Q: The target is a histidine-containing phosphotransfer protein from Solanoideae: MMEDGAMGLINNEFEHLMISKRAEDPQFVVETIQEYCAEVKAILSQMKNDIATPDVEFSPLVASCDLVKKKSTRIGCELVISTCMLLIGACDERNKKKFSQTLELLKKDFSTTQSQLETYAWLERRIINVQVDQAESSGF

The starting design is a 74-residue minibinder: DEDDEDDIDEIFEFREDKSEEFDKEIKKLKKKADKILEAAKGGGGNSEEVLEELLEVARRLFLVFRSFFKKIAR

Structure prediction before any mutation:
């Protein structure tokens, strides 16, 4: 159950992931963020290309929306998930104009989410560097 | 449906307005992290204290992100 009133761009699952993995594999957090952002950006670009074709098929577009939603659920990027559901709705209506408009909203939501994730990754790299310097000072 | 189109445009405008406010807060937190790191370069610093300060910046950054969403969801 999500925290009351805390449906955010990034939820408590992301925070818990960061905390739990920082001790085990510090690079995991940074790499996970980079991979997520690259993969989702590529899917959004492909959907934009697809919707621009005259004979667009919505079944592949629904699959792409589901994939973005799946990847976002793993990290807890709830704003991206919410807008993916609007895109799926546009596919159900077979409404090309609504899909295209909602895709631009999703690209904006993703851009905001990516900026926040990259800020977290930036800070995580600093934390890793402090941890590495501390270990080296201990003499091994 | 024109009503759906207008709703999406309103969401765009509201999110752009709020995004700018949060960029400033994020920049302040990044500057704080940079100051913590710069002070630590003086050597002899307490690495545990530096780590705790950076973790506090991370916690505040998370709170800013959650606050941003609450404003956007309106």
């Amino acid at each position: 159950m999500m925290e009351d009133g805390a449906m955010g761009l990034i939820n408590n699952e992301f925070e818990h992931l960061m905390i739990s993995k920082r001790a085990e594999d510090p690079q995991f957090v940074v790499e996970t963020i980079q991979e997520y952002c690259a993969e989702v950006k590529a899917i959004l670009s492909q959907m934009k290309n697809d919707i621009a074709t005259p004979d667009v098929e919505f079944s592949p577009l629904v699959a792409s929306c589901d994939l973005v939603k799946k990847k976002s659920t793993r990290i807890g990027c709830e704003l991206v998930i919410s807008t993916c559901m609007l895109l799926i709705g546009a596919c159900d209506e077979r409404n090309k104009k609504k899909f295209s408009q909602t895709l631009e909203l999703l690209k904006k939501d993703f851009s905001t989410t990516q900026s926040q994730l990259e800020t977290y990754a930036w800070l995580e790299r600093r934390i890793i560097n402090v941890q590495v310097d501390q270990a080296e000072s201990s003499g091994f | 449906d024109e009503d759906d189109e207008d709703d999406i445009d309103e969401i765009f405008e509201f999110r752009e307005d709020k995004s700018e406010e949060f960029d400033k807060e994020i920049k302040k937190l990044k500057k704080k992290a940079d100051k913590i790191l710069e002070a630590a370069k003086g050597g002899g610093g307490n690495s545990e204290e530096v780590l705790e300060e950076l973790l506090e910046v991370a916690r505040r950054l998370f709170l800013v992100f959650r606050s941003f969403f609450k404003k956007i969801a309106r």

How does it sit?

A: The binder's first helix runs along the target from K97 to R126. Its second lies against target residues T112 to Q134 and reaches the target's N-terminal loop. All structures and binding outcomes here are computed predictions, not measurements.

Q: Binder R66, in helix 2, hydrogen-bonds to target N12. Give me a call on R66N: keep, cut, or indifferent?

A: Indifferent; predicted binding is flat. Asparagine only grazes target G8, L9 and I10, so that bond seems dispensable. The start remains the incumbent, the best design so far and the basis for the next.

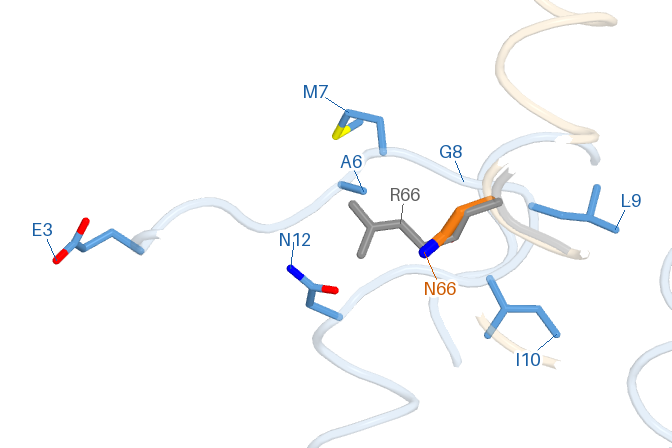
R66N near target G8, L9, I10 and N12, with the old side chain gray, the new orange and target residues blue. In every panel, a dashed line is a polar contact in that particular model; a bond that most other predictions lack is treated as absent in the text.

Q: Binder A58, in helix 2, brushes target Y120 and L123. Does A58R raise, lower or preserve binding?

A: It raises predicted binding and joins the incumbent. Arginine lies against target Y120, L123 and I127 and forms a salt bridge with E124. Its reach and charge apparently outweigh repulsion from target R22.

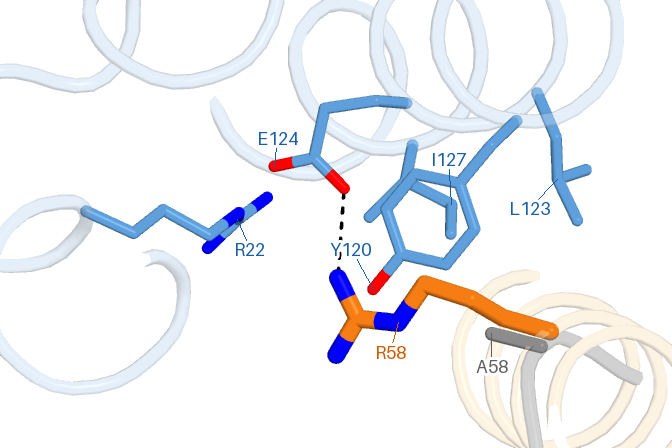
A58R with target R22, Y120, L123, E124 and I127.

Q: Binder F65 rests on target I10, Q116 and Y120. After F65W, does binding go down?

A: No, it is predicted to stay level. Tryptophan contacts target I10, F14, Q116 and L117 and hydrogen-bonds to Q116. Either aromatic seems adequate, and F65 stays.

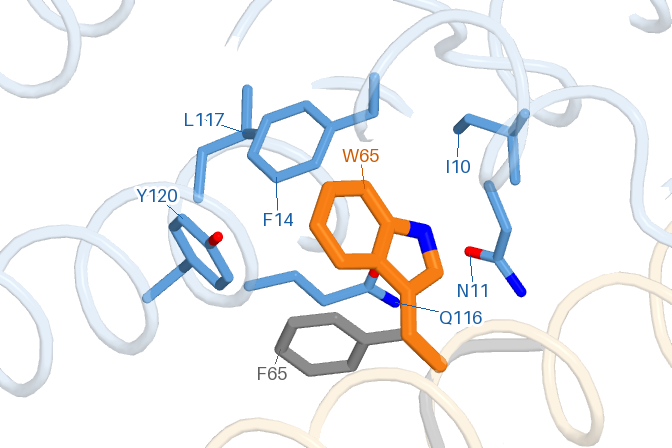
F65W with target I10, F14, Q116, L117 and Y120.

Q: Binder S47, early in helix 2, touches target Q134. Is binding enhanced by S47T?

A: No, the prediction is essentially unaltered. Threonine, also small and polar, keeps that contact.

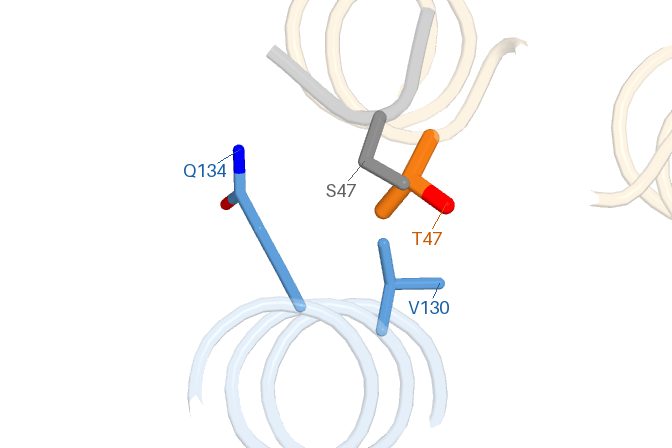
S47T with target V130 and Q134.

Q: Binder L54 sits against target I127. Would L54R be preferred over the incumbent?

A: No, the incumbent is predicted to bind far better. The variant cannot be placed reliably, so its contacts are unknown. A charge probably suits this hydrophobic spot poorly.

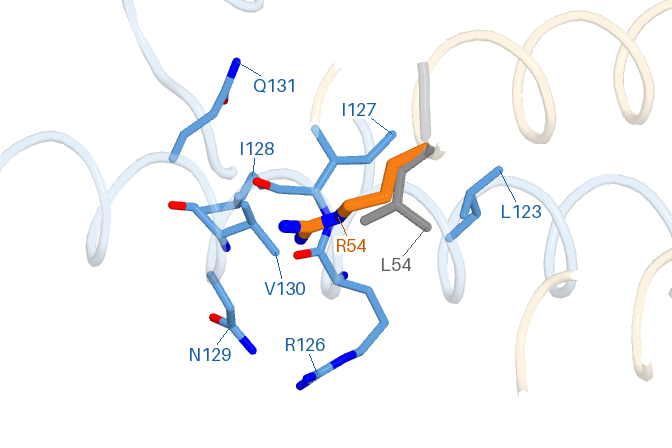
L54R laid onto the earlier design's pose, near target L123, R126, I127 and V130.

Q: Binder D4, in the opening loop, pairs with target K98 but lies near the like-charged E93. Is D4K an improvement?

A: No, it is predicted to be on par. Lysine hardly reaches either residue; losing both an attraction and a repulsion may even out.

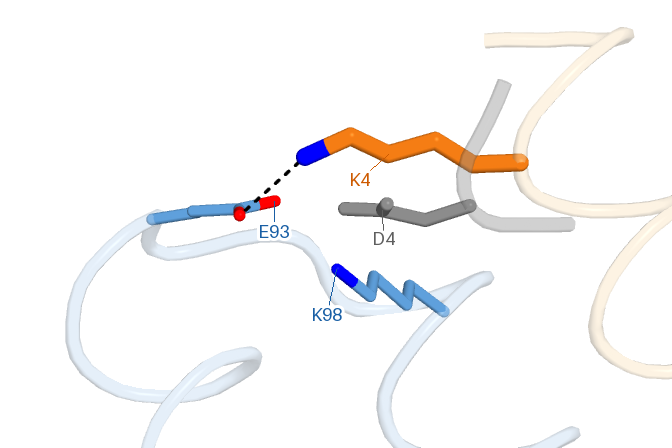
D4K with target E93 and K98.

Q: In helix 1, binder I8 touches target Q101, while binder R15 touches target L79 and pairs with D109. I8L with R15N: keep, cut, or indifferent?

A: Indifferent; modelled binding is flat. The binder shifts, bringing leucine onto target L86 and T102, while asparagine keeps L79 without the salt bridge. Binder F12 trades target E104 and K108 for T83 and L106, so fresh packing may offset the losses.

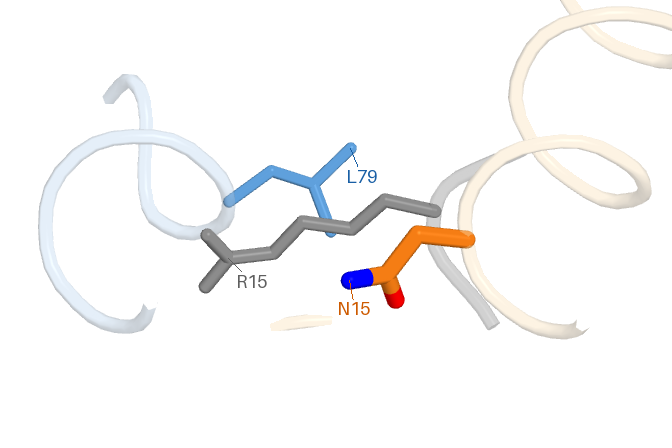
R15N beside target L79, with the old binder laid onto the new pose.

Q: Binder A33, in helix 1, rests on target W122. Does A33L raise, lower or preserve binding?

A: It lowers predicted binding. Leucine adds target L123, but binder D34 loses target W122 and binder V50 loses target V130. The extra bulk may push these neighbours off.

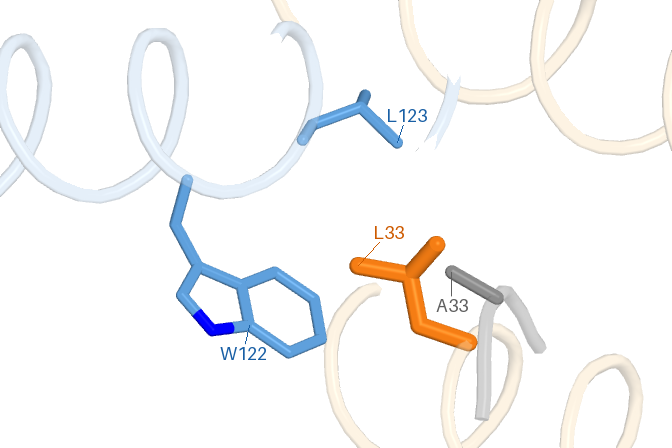
A33L with target W122 and L123.

Q: Binder R58 spans target Y120, L123 and I127 and pairs with E124. Does binding drop after R58K?

A: No, it is expected to stay level. Lysine makes the same contacts, suggesting either long, positive side chain serves. R58 stays.

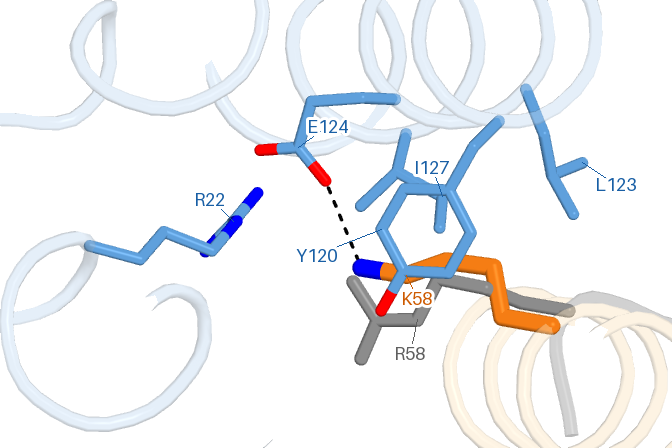
R58K with target R22, Y120, L123, E124 and I127.

Q: Binder E5 touches target Q101 and pairs with K97, as binder R58 does with target E124. Is binding enhanced by E5N with R58A?

A: No, predicted binding is diminished. Asparagine hydrogen-bonds to target Q101, but both salt bridges vanish and alanine scarcely reaches the target. Undoing A58R plausibly contributes, though the two effects are not separated.

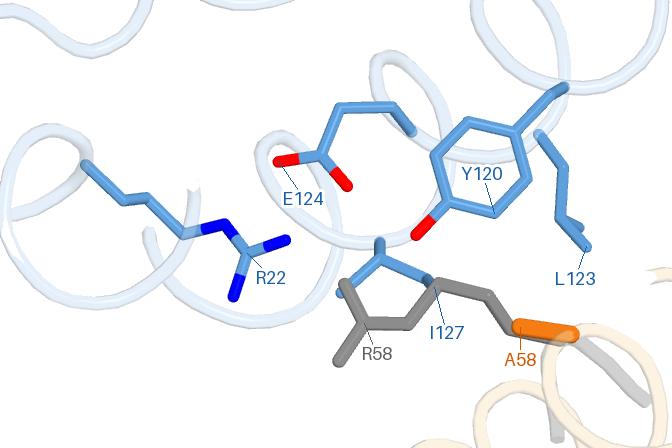
R58A with target R22, Y120, L123, E124 and I127.

Q: Binder K70, late in helix 2, skims target M7. Would K70R be preferred?

A: No; neither is predicted to bind better. Arginine makes the same glancing contact, as suits a peripheral position.

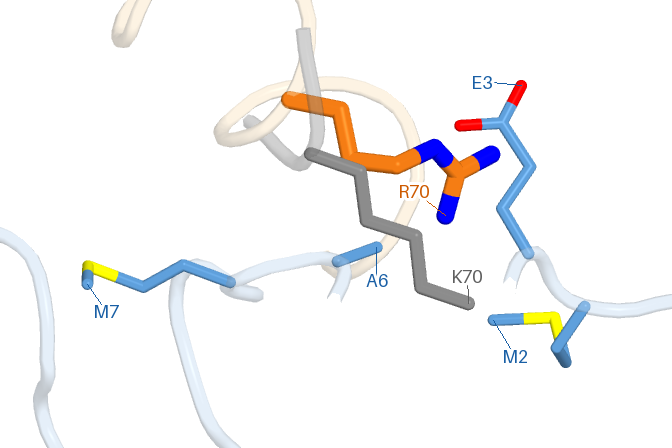
K70R with target M2, E3, A6 and M7.

Q: Binder L61 contacts target T119 and Y120, and binder F69 contacts target G8, L9 and L79. Is L61Y with F69L an improvement?

A: No, a predicted step backward. Tyrosine adds a hydrogen bond to target Q116's backbone, but leucine only brushes target G76 to L79. The pose moves, and binder F65 loses target I10 and Y120. Either change could be responsible.

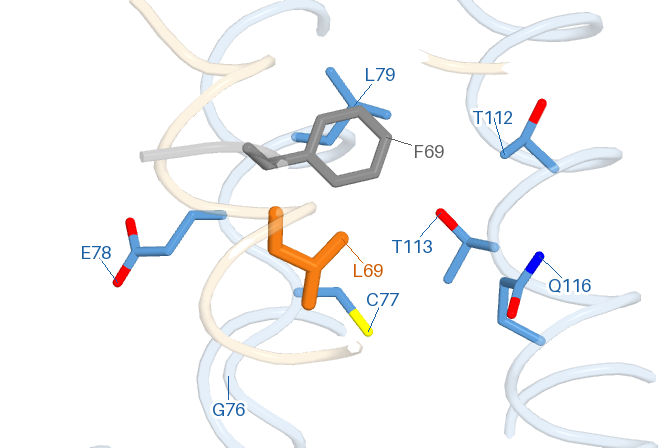
F69L with target G76 to L79, T112 and Q116.

Q: Back to binder L54, against target I127. What is the call on L54V?

A: Cut; predicted binding worsens sharply. Valine touches target L123 and I127, while binder V57 loses L123. The contacts hardly explain so large a drop; valine's shorter, branched shape and lower helix preference may matter.

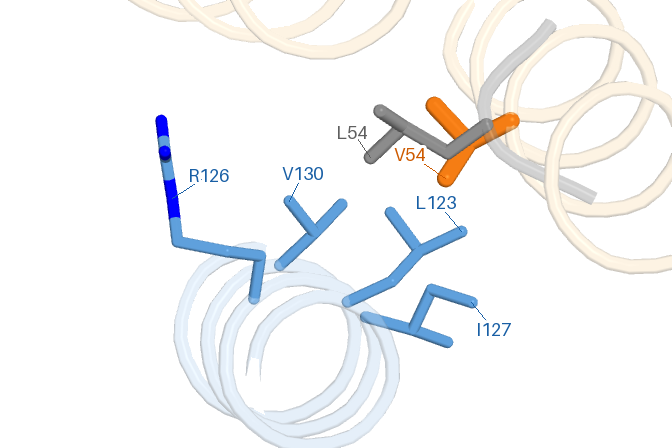
L54V with target L123, R126, I127 and V130.

Q: Binder D3, in the opening loop, has no lasting target contact. Does D3V raise, lower or preserve binding?

A: It raises computed binding and joins A58R in the incumbent. Valine meets target L86, and its backbone hydrogen-bonds to target K98. A hydrophobic side chain probably helps anchor the loop.

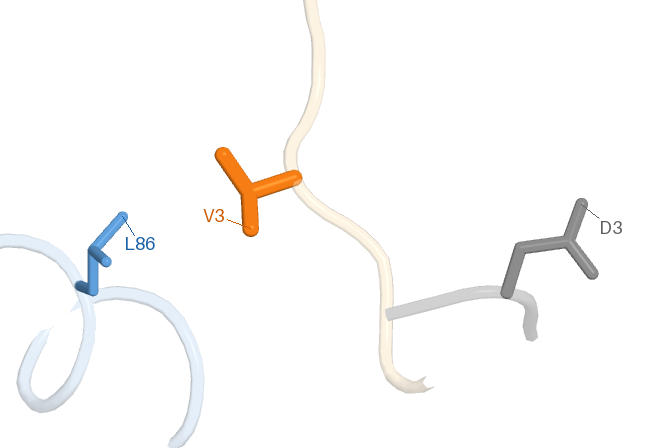
D3V beside target L86, with the old binder laid onto the new pose.

Q: Binder R15 forms a salt bridge with target D109. After R15S, does binding go down?

A: Yes, the prediction goes down. Serine manages a hydrogen bond to D109, but binder E5 and I8 lose some packing. The bridge may steady helix 1; the earlier design containing R15N possibly compensates by repacking.

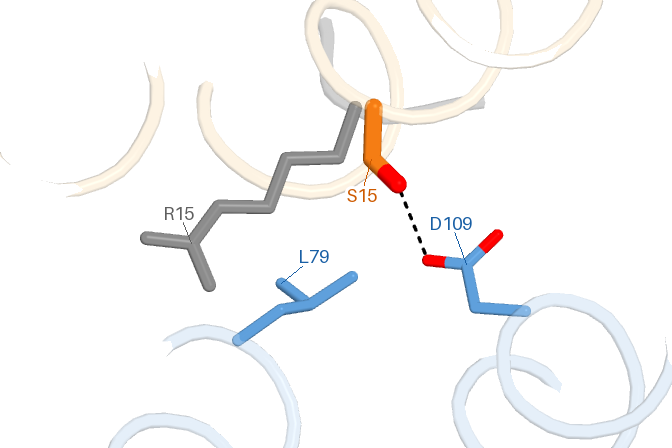
R15S with target L79 and D109, the old binder laid onto the new pose.

Q: Binder F22, in helix 1, has no consistent contact, and binder E48, in helix 2, grazes target Q134. Is binding enhanced by F22M with E48A?

A: Yes, predicted binding is enhanced, and both join the incumbent. Methionine reaches target Q116, alanine still grazes Q134, and binder D23 gains a hydrogen bond to target S115. Flexible methionine may fit better, but neither change can be credited alone.

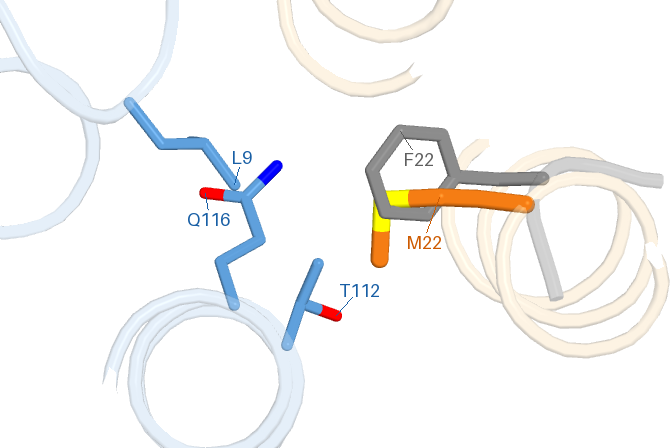
F22M with target L9, T112 and Q116.

Q: Binder A33 touches target W122, and binder F65 touches target I10 and Q116. Would A33M with F65N be preferred?

A: No, the incumbent is predicted to bind far better. Methionine adds target L123 and R126, and asparagine hydrogen-bonds to the target backbone at L9 and I10. However, binder D34 again loses target W122, and binder D23 loses target S115. Crowding at 33, the missing ring at 65, or both may be to blame.

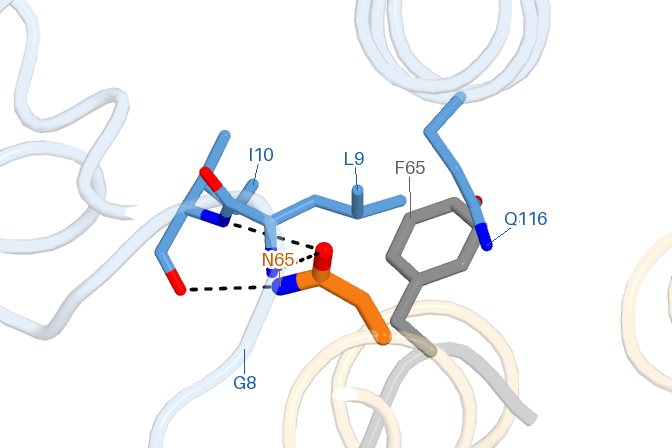
F65N with target G8, L9, I10 and Q116.

Q: Binder S47 now has a backbone hydrogen bond to target Q134 as well as packing there. Is S47T an improvement on this incumbent?

A: No, it is again predicted to be on par. Threonine keeps the packing without that bond, which seems to matter little.

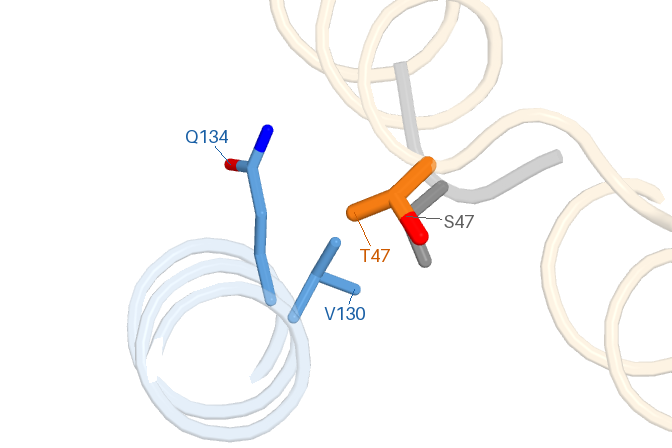
S47T with target V130 and Q134.

Q: Binder E16, in helix 1, lies against target K108. E16D: keep, cut, or indifferent?

A: Indifferent; modelled binding is flat. Aspartate forms a salt bridge with K108, but competition from water may limit its value.

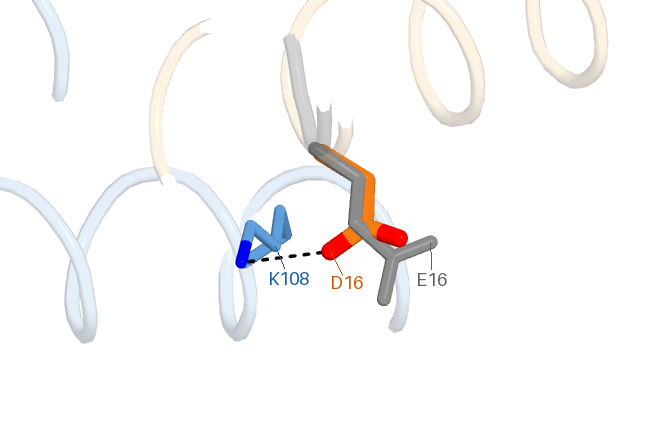
E16D beside target K108.

Q: Which design comes out best?

A: The one carrying D3V, F22M, E48A and A58R, predicted to bind far better than the start, with a confidently modelled interface: DEVDEDDIDEIFEFREDKSEEMDKEIKKLKKKADKILEAAKGGGGNSAEVLEELLEVRRRLFLVFRSFFKKIAR

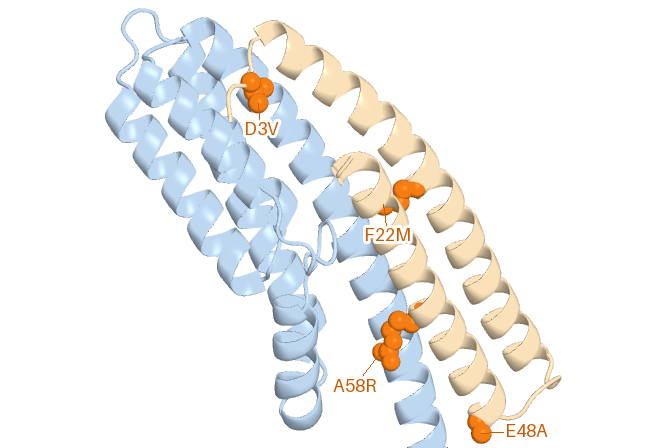
The final complex, with the target pale blue, the binder pale orange and side chains that differ from the start as orange spheres.

Q: What does this target want from a binder?

A: The predictions favor close packing along the target helix around Y120, W122, L123 and I127. On the binder, that means leucine at 54, small alanine at 33, and arginine or lysine at 58 to reach target E124. They also favor valine at binder position 3 against target L86, and binder R15 paired with target D109. Support for binder M22 with A48, for keeping L61 and F69, and for an aromatic at 65 rests largely on paired changes. Binder positions 4, 16, 47, 66 and 70 tolerate the substitutions tried.

The predictions argue against arginine or valine at 54, bulk at 33 and serine at 15, and against adding hydrogen bonds at the expense of neighbouring packing.